Client: The target is an 8-oxo-dGTP diphosphatase from Candidatus Pelagibacter, possibly just one domain: MRVGAVAVIFDREGRVLIALRPKEDRWMPAKWALIGGKLNDGESPIQAVIREVEEETTLKIKNPTEFYISKNGEVVYFFTRDYEGNVTLDFEHDDHAWVYPENLTNYDIVPGLIDVVNRAQEVSRMYA

The starting binder is a nanobody: EVQLVESGGGLVQAGGSLRLSCVASGITLSDWGIAWYRQPPGNERDWVATIFDEYTSYADSVKGRFTVSRDNAKNTLYLQMNSLEPEDTATYYCWDNGEDIWGQGTLVTVSS

Modelled complex:
């Protein structure tokens, strides 16, 4: 059963958006993560990822493409290069950064983030 | 009924080891993340270790000493604690991010 959706958002330079999780959060406090969240009742993963990105960052992403599903099938991952707006973080995040994928190791990131971004880059190059 | 139940706590001398278990019932432990937290006496809960999908992460204070793992067939999360120090004394809780639920905790006391 799907329970979550996550977005890999690339800017025009190929940088990926990451955000700093609050130090008081129960999930991965004070680590940098991709934007995402849990599905609401009756929501599809694509509906959830669009909603969560807008809620957390004010960005309006377009045409997100599914590229990965977690091993138990609970989390669906999307990428996009197509968005409108500028990042304005919600209360739940302390900071954000647009980071070239090769520089992600300079941030205290959640485990697996680089693997997910690498998968997104590989798939997105097939559509370029 | 959905619940998480921790066990394996107890009194141990410094330098010793314990293995904690967290058994889930009514749910399958989530890919969205499951974690160990601890609450030292008189303090807030502190994050200890997380496992999600196939990845693990640890608080700096426990790296190299603690190992988190899961057994999906038993629907159980484990925390192997080695080289215990008196500062590790706390009630240890497991937390499932998928359902946002906590266990009741298991007390670990490390004597000097």
């Amino acid at each position: 059963m799907r329970v979550g959706a996550v977005a890999v958002i690339f800017d025009r330079e190929g940088r990926v958006l990451i955000a700093l999780r609050p130090k008081e959060d129960r999930w991965m406090p004070a680590k940098w993560a991709l934007i995402g969240g849990k599905l609401n009742d009756g929501e599809s993963p694509i509906q959830a990822v669009i909603r969560e990105v807008e809620e957390e960052t004010t960005l309006k992403i377009k045409n997100p493409t599914e590229f990965y599903i977690s091993k138990n099938g609970e989390v669906v991952y999307f990428f996009t290069r197509d968005y409108e707006g500028n990042v304005t973080l919600d209360f739940e995040h302390d900071d954000h950064a647009w980071v070239y994928p090769e520089n992600l190791t300079n941030y205290d990131i959640v485990p697996g983030l680089i693997d997910v971004v690498n998968r997104a880059q590989e798939v997105s190059r097939m559509y370029a | 009924e959905v619940q998480l139940v921790e066990s394996g706590g107890g009194l141990v001398q410094a330098g010793g080891s314990l293995r904690l278990s967290c058994v889930a019932s009514g749910i399958t432990l989530s890919d969205w993340g499951i974690a160990w937290y601890r609450q030292p006496p008189g303090n807030e809960r502190d994050w200890v270790a997380t496992i999600f999908d196939e990845y693990t992460s640890y608080a700096d204070s426990v790296k190299g000493r603690f190992t988190v793992s899961r057994d999906n067939a038993k629907n159980t999360l484990y925390l192997q604690m080695n080289s215990l120090e008196p500062e590790d004394t706390a009630t240890y809780y497991c937390w499932d991010n998928g359902e946002d639920i906590w266990g009741q905790g298991t007390l670990v006391t490390v004597s000097s």

Where do they meet?

Consultant: Counting sequentially along each chain, without antibody numbering, the nanobody's CDR1 lies against target Gly4, Val6, Lys38 and the loop from Ser70 to Glu74. CDR2 covers target Trp27, Met28, Pro111 and Asp115, while CDR3 and the framework surround target Arg26. Structures and binding outcomes here are all predictions, never measurements. Each trial mutates the template, the best nanobody so far.

Client: The first trial is p.Ser57Ala in CDR2, where serine touches target Met28 and Pro111. What happens?

Consultant: Predicted binding is essentially unchanged, so serine stays. Alanine keeps both contacts, suggesting the hydroxyl adds little, though binder Asp53 loses its hydrogen bond to target Tyr68.

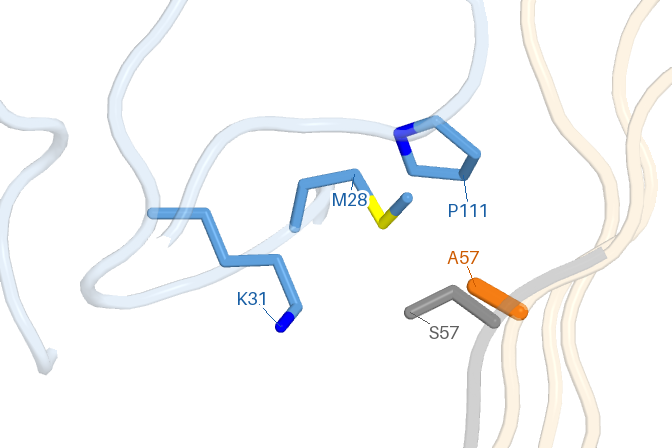
p.Ser57Ala beside target Met28, Lys31 and Pro111, with the old side chain gray, the new one orange and target residues blue. Only one of the repeated predictions is pictured each time, with dashes for its possible hydrogen bonds; the description keeps to bonds found in a majority of the models.

Client: Tyr55 in CDR2 rests against target Pro111 and Gly112 and hydrogen-bonds to Asp115. What about p.Tyr55Val?

Consultant: That is a predicted loss, and it is dropped. The nanobody cannot be placed reliably, perhaps because valine is too short to cover this patch and offers no hydrogen-bond donor.

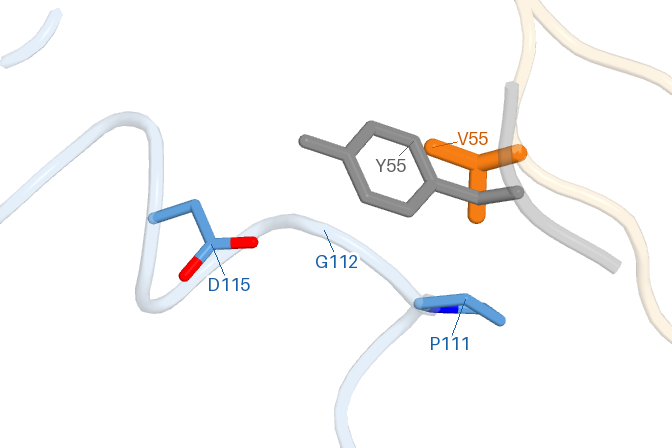
p.Tyr55Val with target Pro111, Gly112 and Asp115.

Client: And p.Tyr55Trp, replacing the same tyrosine?

Consultant: It is computed to be favorable and becomes the template. Tryptophan keeps those contacts, including the hydrogen bond, and also reaches target Val116. Its broader ring probably covers more nonpolar surface.

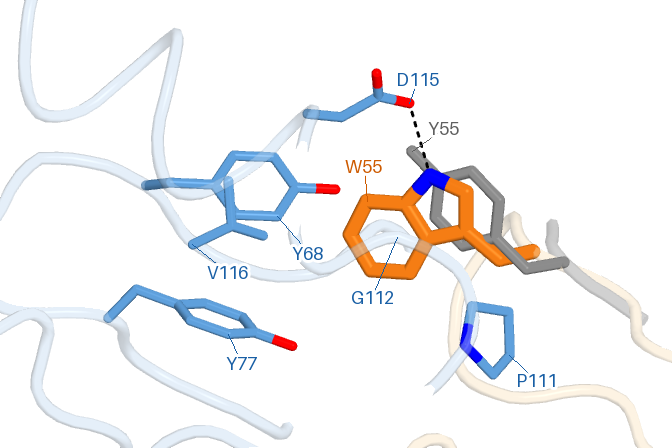
p.Tyr55Trp among target Tyr68, Pro111, Gly112, Asp115 and Val116.

Client: Ile34 in CDR1 only grazes target Trp27. How does p.Ile34Met fare?

Consultant: The prediction hardly moves, and isoleucine remains. Methionine is just as peripheral, which may explain it, although binder Asn97 loses its backbone hydrogen bond to target Lys38.

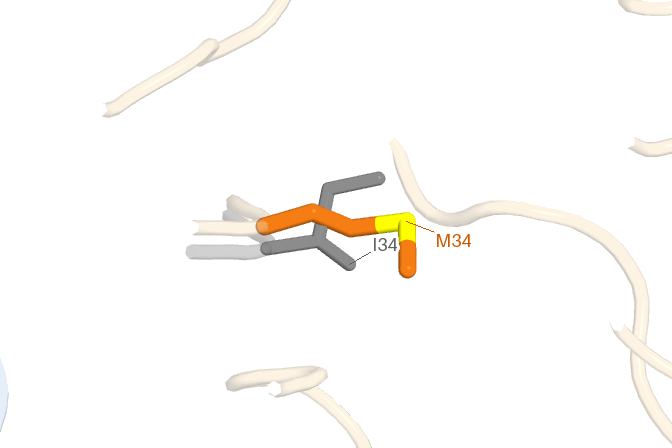
p.Ile34Met, with no target residue near enough to draw.

Client: Next come p.Ser30Asn, p.Asp31Glu and p.Trp32His together. Ser30 hydrogen-bonds to target Glu74, Asp31 to Ser70, Asn72 and, through its backbone, Glu74. Trp32 nestles among target Gly4, Val6, Gly37, Lys38 and Val75.

Consultant: The combination is predicted to bind much more weakly and is discarded. No dependable binding arrangement emerges. Histidine may underfill tryptophan's pocket, and glutamate may overshoot aspartate's partners, but the mutations cannot be judged separately.

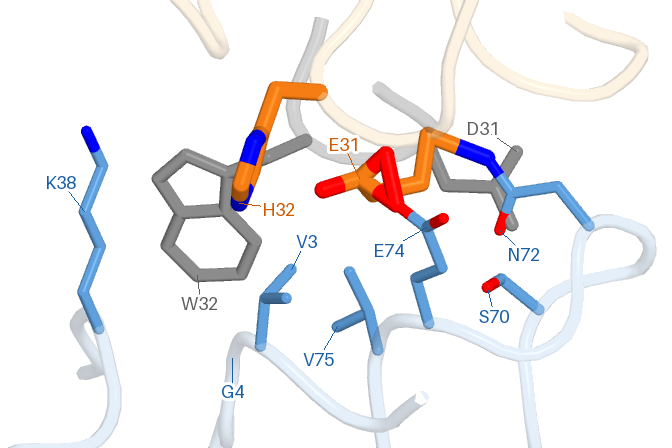
p.Asp31Glu and p.Trp32His near target Gly4, Lys38, Ser70, Asn72, Glu74 and Val75.

Client: What of p.Phe52Tyr in CDR2, where phenylalanine leans on target Trp27?

Consultant: It is neutral in the predictions, so phenylalanine stays. Tyrosine keeps Trp27, adds target Met28 and Pro111, and hydrogen-bonds to the Pro111 backbone. The cost of removing water from its hydroxyl may offset those additions.

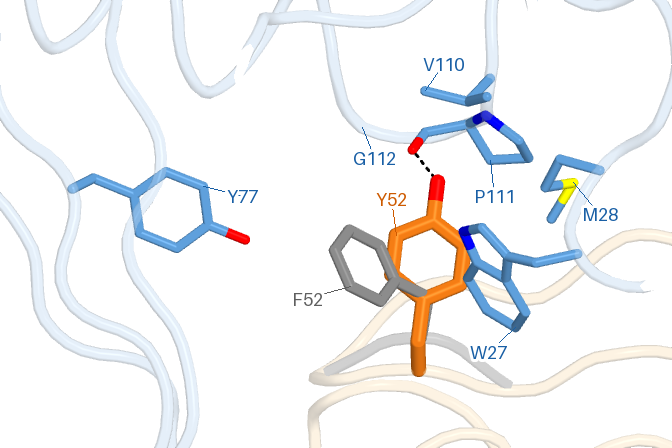
p.Phe52Tyr with target Trp27, Met28 and Pro111.

Client: Gly98 in CDR3 makes a backbone hydrogen bond to target Lys38. What does p.Gly98Lys do?

Consultant: It gives a predicted gain and joins the template. Lysine keeps that bond, touches target Val3 and forms a salt bridge with Glu74. Binder Trp32 also reaches Val3, while Asn97 releases target Lys38. A slender side chain against Val3 plausibly helps; the role of charge is unclear from this trial.

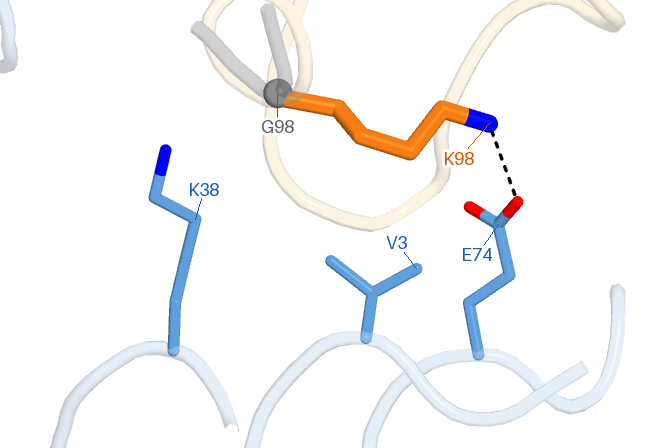
p.Gly98Lys with target Val3, Lys38 and Glu74.

Client: And p.Lys98Arg, replacing that lysine beside target Val3, Lys38 and Glu74?

Consultant: Arginine is computed to be unfavorable, so lysine stays. It makes the same contacts, which leaves the result unexplained locally. Its bulkier tip might shift the nanobody, since binder Glu54 loses a salt bridge with target Arg119.

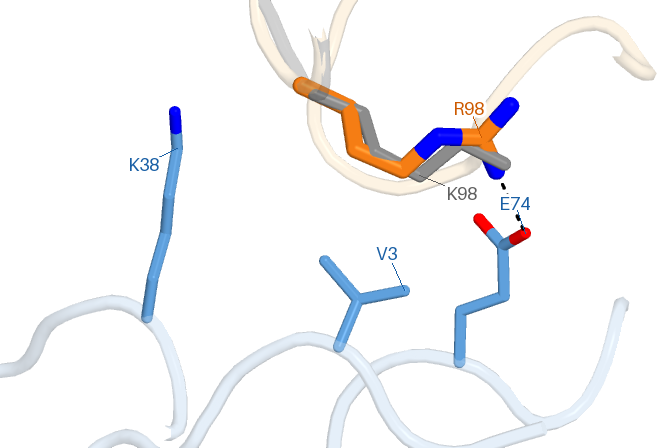
p.Lys98Arg with target Val3, Lys38 and Glu74.

Client: Asp100 in CDR3 forms a salt bridge with target Arg26. How about p.Asp100Leu?

Consultant: Predicted binding holds level, and the template stands. Leucine merely brushes target Lys38. Binder Trp55 gains contact with target Tyr68, and Ser30 loses its bond to target Glu74. The Arg26 salt bridge seems dispensable, perhaps because water competes for it.

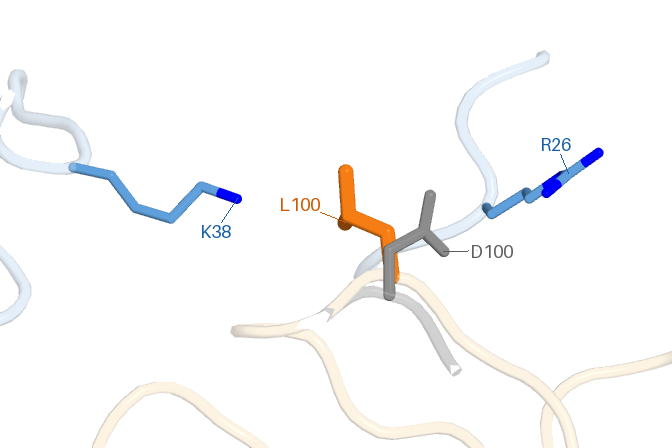
p.Asp100Leu near target Arg26 and Lys38.

Client: Then p.Ser30Arg, at the serine that hydrogen-bonds to target Glu74?

Consultant: A large predicted loss rules it out. The complex has no trustworthy placement. Although arginine complements glutamate in charge, this spot may lack room for a larger side chain.

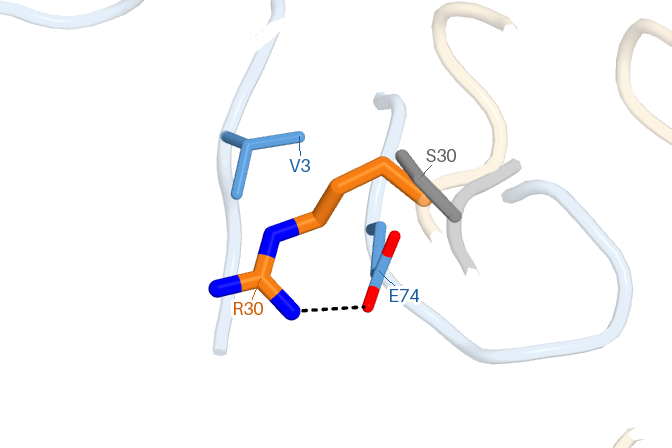
p.Ser30Arg near target Val3 and Glu74.

Client: Consider p.Ile34Gly, p.Thr56Phe and p.Asp100Trp together. Ile34 and Thr56 skim target Trp27 and Pro111 respectively, and Asp100 pairs with Arg26.

Consultant: This set is computed to be strongly unfavorable and is left behind. Gly34 and Phe56 remain marginal, and Trp100 finds no lasting partner. Contacts shift elsewhere, with binder Trp55 fitting less closely against target Asp115. Glycine might loosen the nanobody's core, but no single mutation can be blamed.

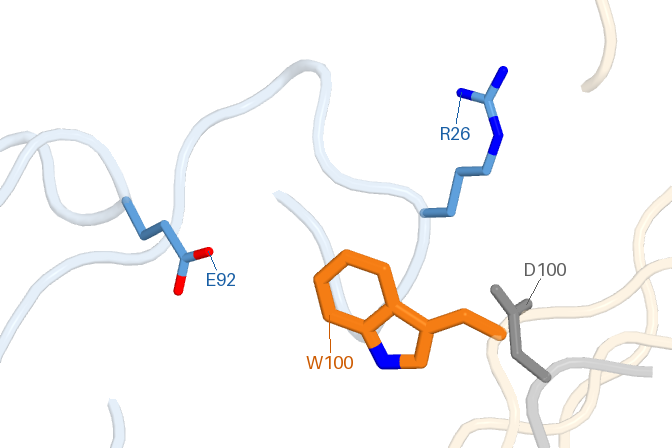
p.Asp100Trp near target Arg26 and Glu92.

Client: What about p.Trp55Tyr, p.Lys98Leu and p.Asp100Asn? Trp55 covers target Pro111, Gly112, Asp115 and Val116, Lys98 meets Val3, Lys38 and Glu74, and Asp100 meets Arg26.

Consultant: That variant is predicted to bind more weakly and is not kept. Tyr55 gives up Val116, Leu98 cannot pair with Glu74, and Asn100 trades the Arg26 salt bridge for a hydrogen bond. Any of these could contribute.

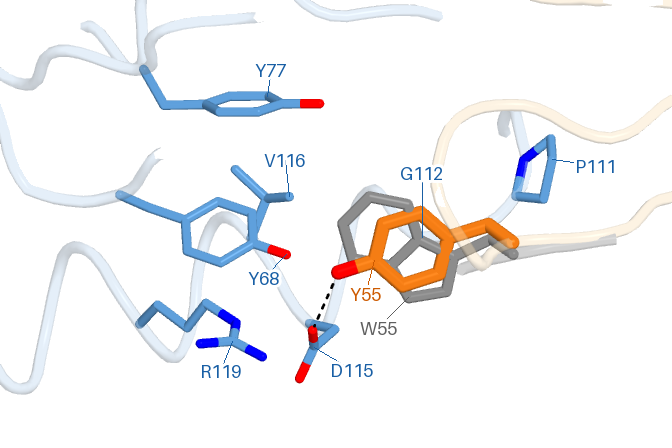
p.Trp55Tyr near target Pro111, Gly112, Asp115 and Val116.

Client: And p.Trp55Tyr alone, removing the same tryptophan?

Consultant: The result is a predicted loss, so tryptophan stays. Tyrosine still touches target Pro111, Gly112 and Asp115, but here lacks both the Val116 contact and the Asp115 hydrogen bond. Binder Glu54 also parts from target Arg119. The larger ring seems to suit this template better.

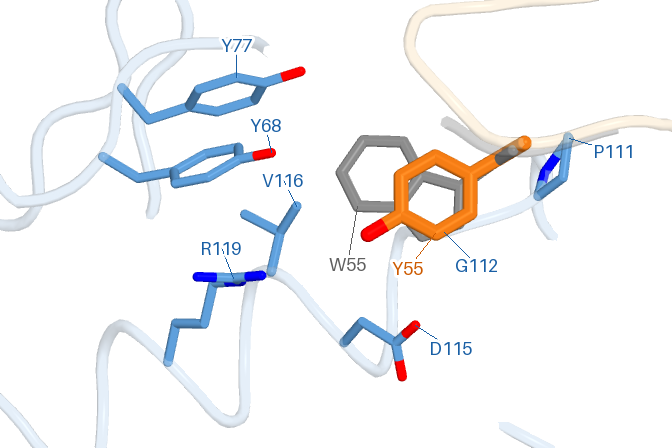
p.Trp55Tyr with target Pro111, Gly112, Asp115, Val116 and Arg119.

Client: Now p.Ile34Gln, p.Trp55Tyr and p.Asp100Gly, at the residues facing target Trp27, the Pro111 patch and Arg26 respectively?

Consultant: Together they are predicted to bind more tightly, and all enter the template. Gln34 hardly meets Trp27, Tyr55 hydrogen-bonds to Asp115 but misses Val116, and Gly100 has no persistent contact. Binder Asp31 and Phe52 settle against target Glu74 and Val75 respectively, while binder Ser30 and Lys98 release Glu74, and Glu54 leaves target Arg119.

The contacts do not explain the gain. Since tyrosine alone is unfavorable, the other mutations presumably compensate, perhaps by reshaping the loops, but neither is tested by itself.

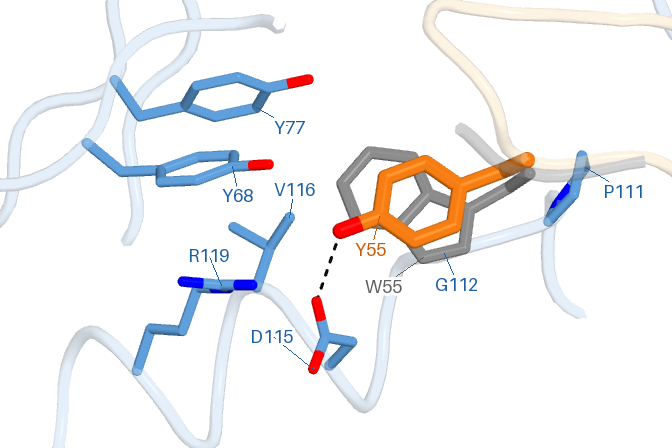
p.Trp55Tyr beside target Tyr68, Pro111, Gly112, Asp115 and Val116.

Client: Glu54 in CDR2 now lies against target Lys71 and forms a salt bridge with it. What does p.Glu54Gly do?

Consultant: It is computed to be unfavorable, and glutamate remains. Glycine holds nothing on the target, and binder Phe52 slips off target Val75, though Asp53 gains a hydrogen bond to target Tyr77. The missing charge pair and a floppier loop are both plausible causes.

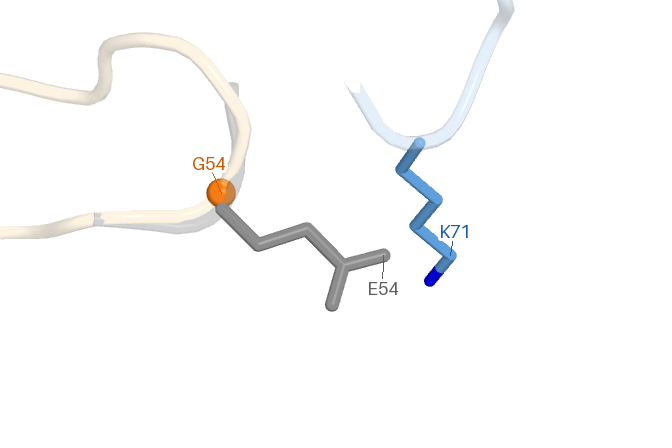
p.Glu54Gly beside target Lys71.

Client: Lys98 still touches target Val3 and bonds through its backbone to Lys38. How does p.Lys98Leu fare?

Consultant: No appreciable change is predicted, so lysine is retained. Leucine keeps both interactions and also leans on Lys38, while binder Trp32 and Phe52 lose target Val3 and Val75 respectively. In this template, the hydrocarbon portion appears to matter more than the charge.

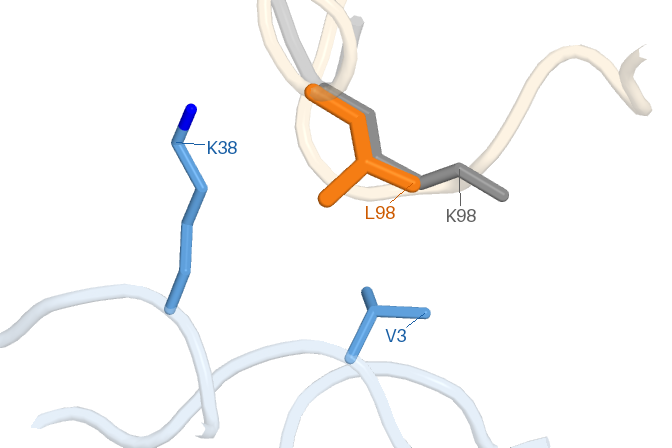
p.Lys98Leu with target Val3 and Lys38.

Client: Gly33 in CDR1 has only a glancing contact with target Trp27. What about p.Gly33Leu?

Consultant: The nanobody is predicted to bind far more weakly, so glycine stays. No convincing complex forms in the model. Leucine may crowd the interface or distort the loop carrying binder Trp32.

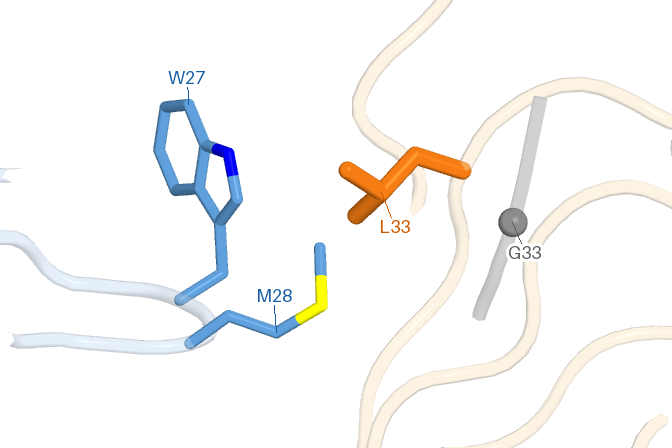
p.Gly33Leu near target Trp27 and Met28.

Client: Asp53 in CDR2 touches target Ser70 and hydrogen-bonds to the Lys71 backbone. And p.Asp53Glu?

Consultant: That brings a predicted loss and is not adopted. Glutamate keeps Ser70 but bonds to target Tyr77 instead of Lys71. Binder Asp31 sits less snugly against target Glu74, and framework Asn72 loses its hydrogen bond to the target's Asn72. The extra length probably disturbs the fit along this loop.

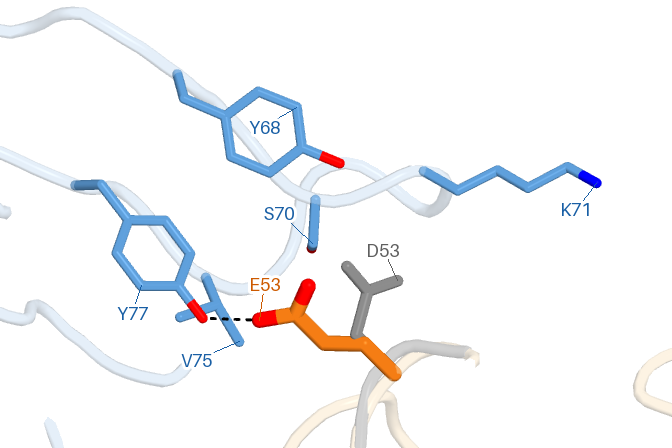
p.Asp53Glu with target Ser70, Lys71 and Tyr77.

Client: Which design comes out best overall?

Consultant: The one carrying p.Ile34Gln, p.Gly98Lys and p.Asp100Gly, with position 55 back at tyrosine: EVQLVESGGGLVQAGGSLRLSCVASGITLSDWGQAWYRQPPGNERDWVATIFDEYTSYADSVKGRFTVSRDNAKNTLYLQMNSLEPEDTATYYCWDNKEGIWGQGTLVTVSS

It is predicted to bind much more tightly than the starting nanobody, with moderate confidence in the modelled interface.

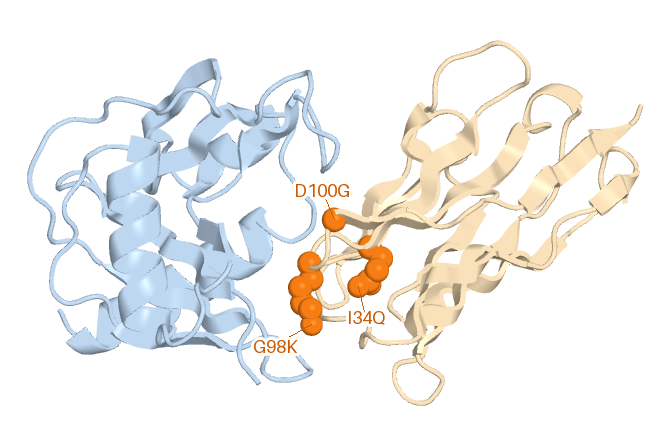
The final complex, with the target pale blue, the binder pale orange and side chains differing from the start as orange spheres.

Client: So what does this target want from a binder?

Consultant: The predictions favor an aromatic, hydrogen-bonding side chain at binder position 55, over target Pro111 and Asp115. Tryptophan beats tyrosine as a single mutation, although the best design has tyrosine. They favor short Asp53 and acidic Glu54 along target Ser70 and Lys71, and lysine or leucine at binder position 98 against target Val3.

Binder Trp32 fills the pocket by target Val6, and Asp31 bonds to the Ser70 loop, though these are only mutated together. Binder Phe52, Trp95 and Trp102 cover target Trp27 and Arg26, with tyrosine tolerated at 52 and the tryptophans untested. Binder position 100 needs no acid.

The predictions argue against bulk at binder positions 30 and 33, glutamate at 53, glycine at 54, valine at 55 and arginine at 98. An added hydrogen bond or a matching charge does not by itself ensure a predicted gain.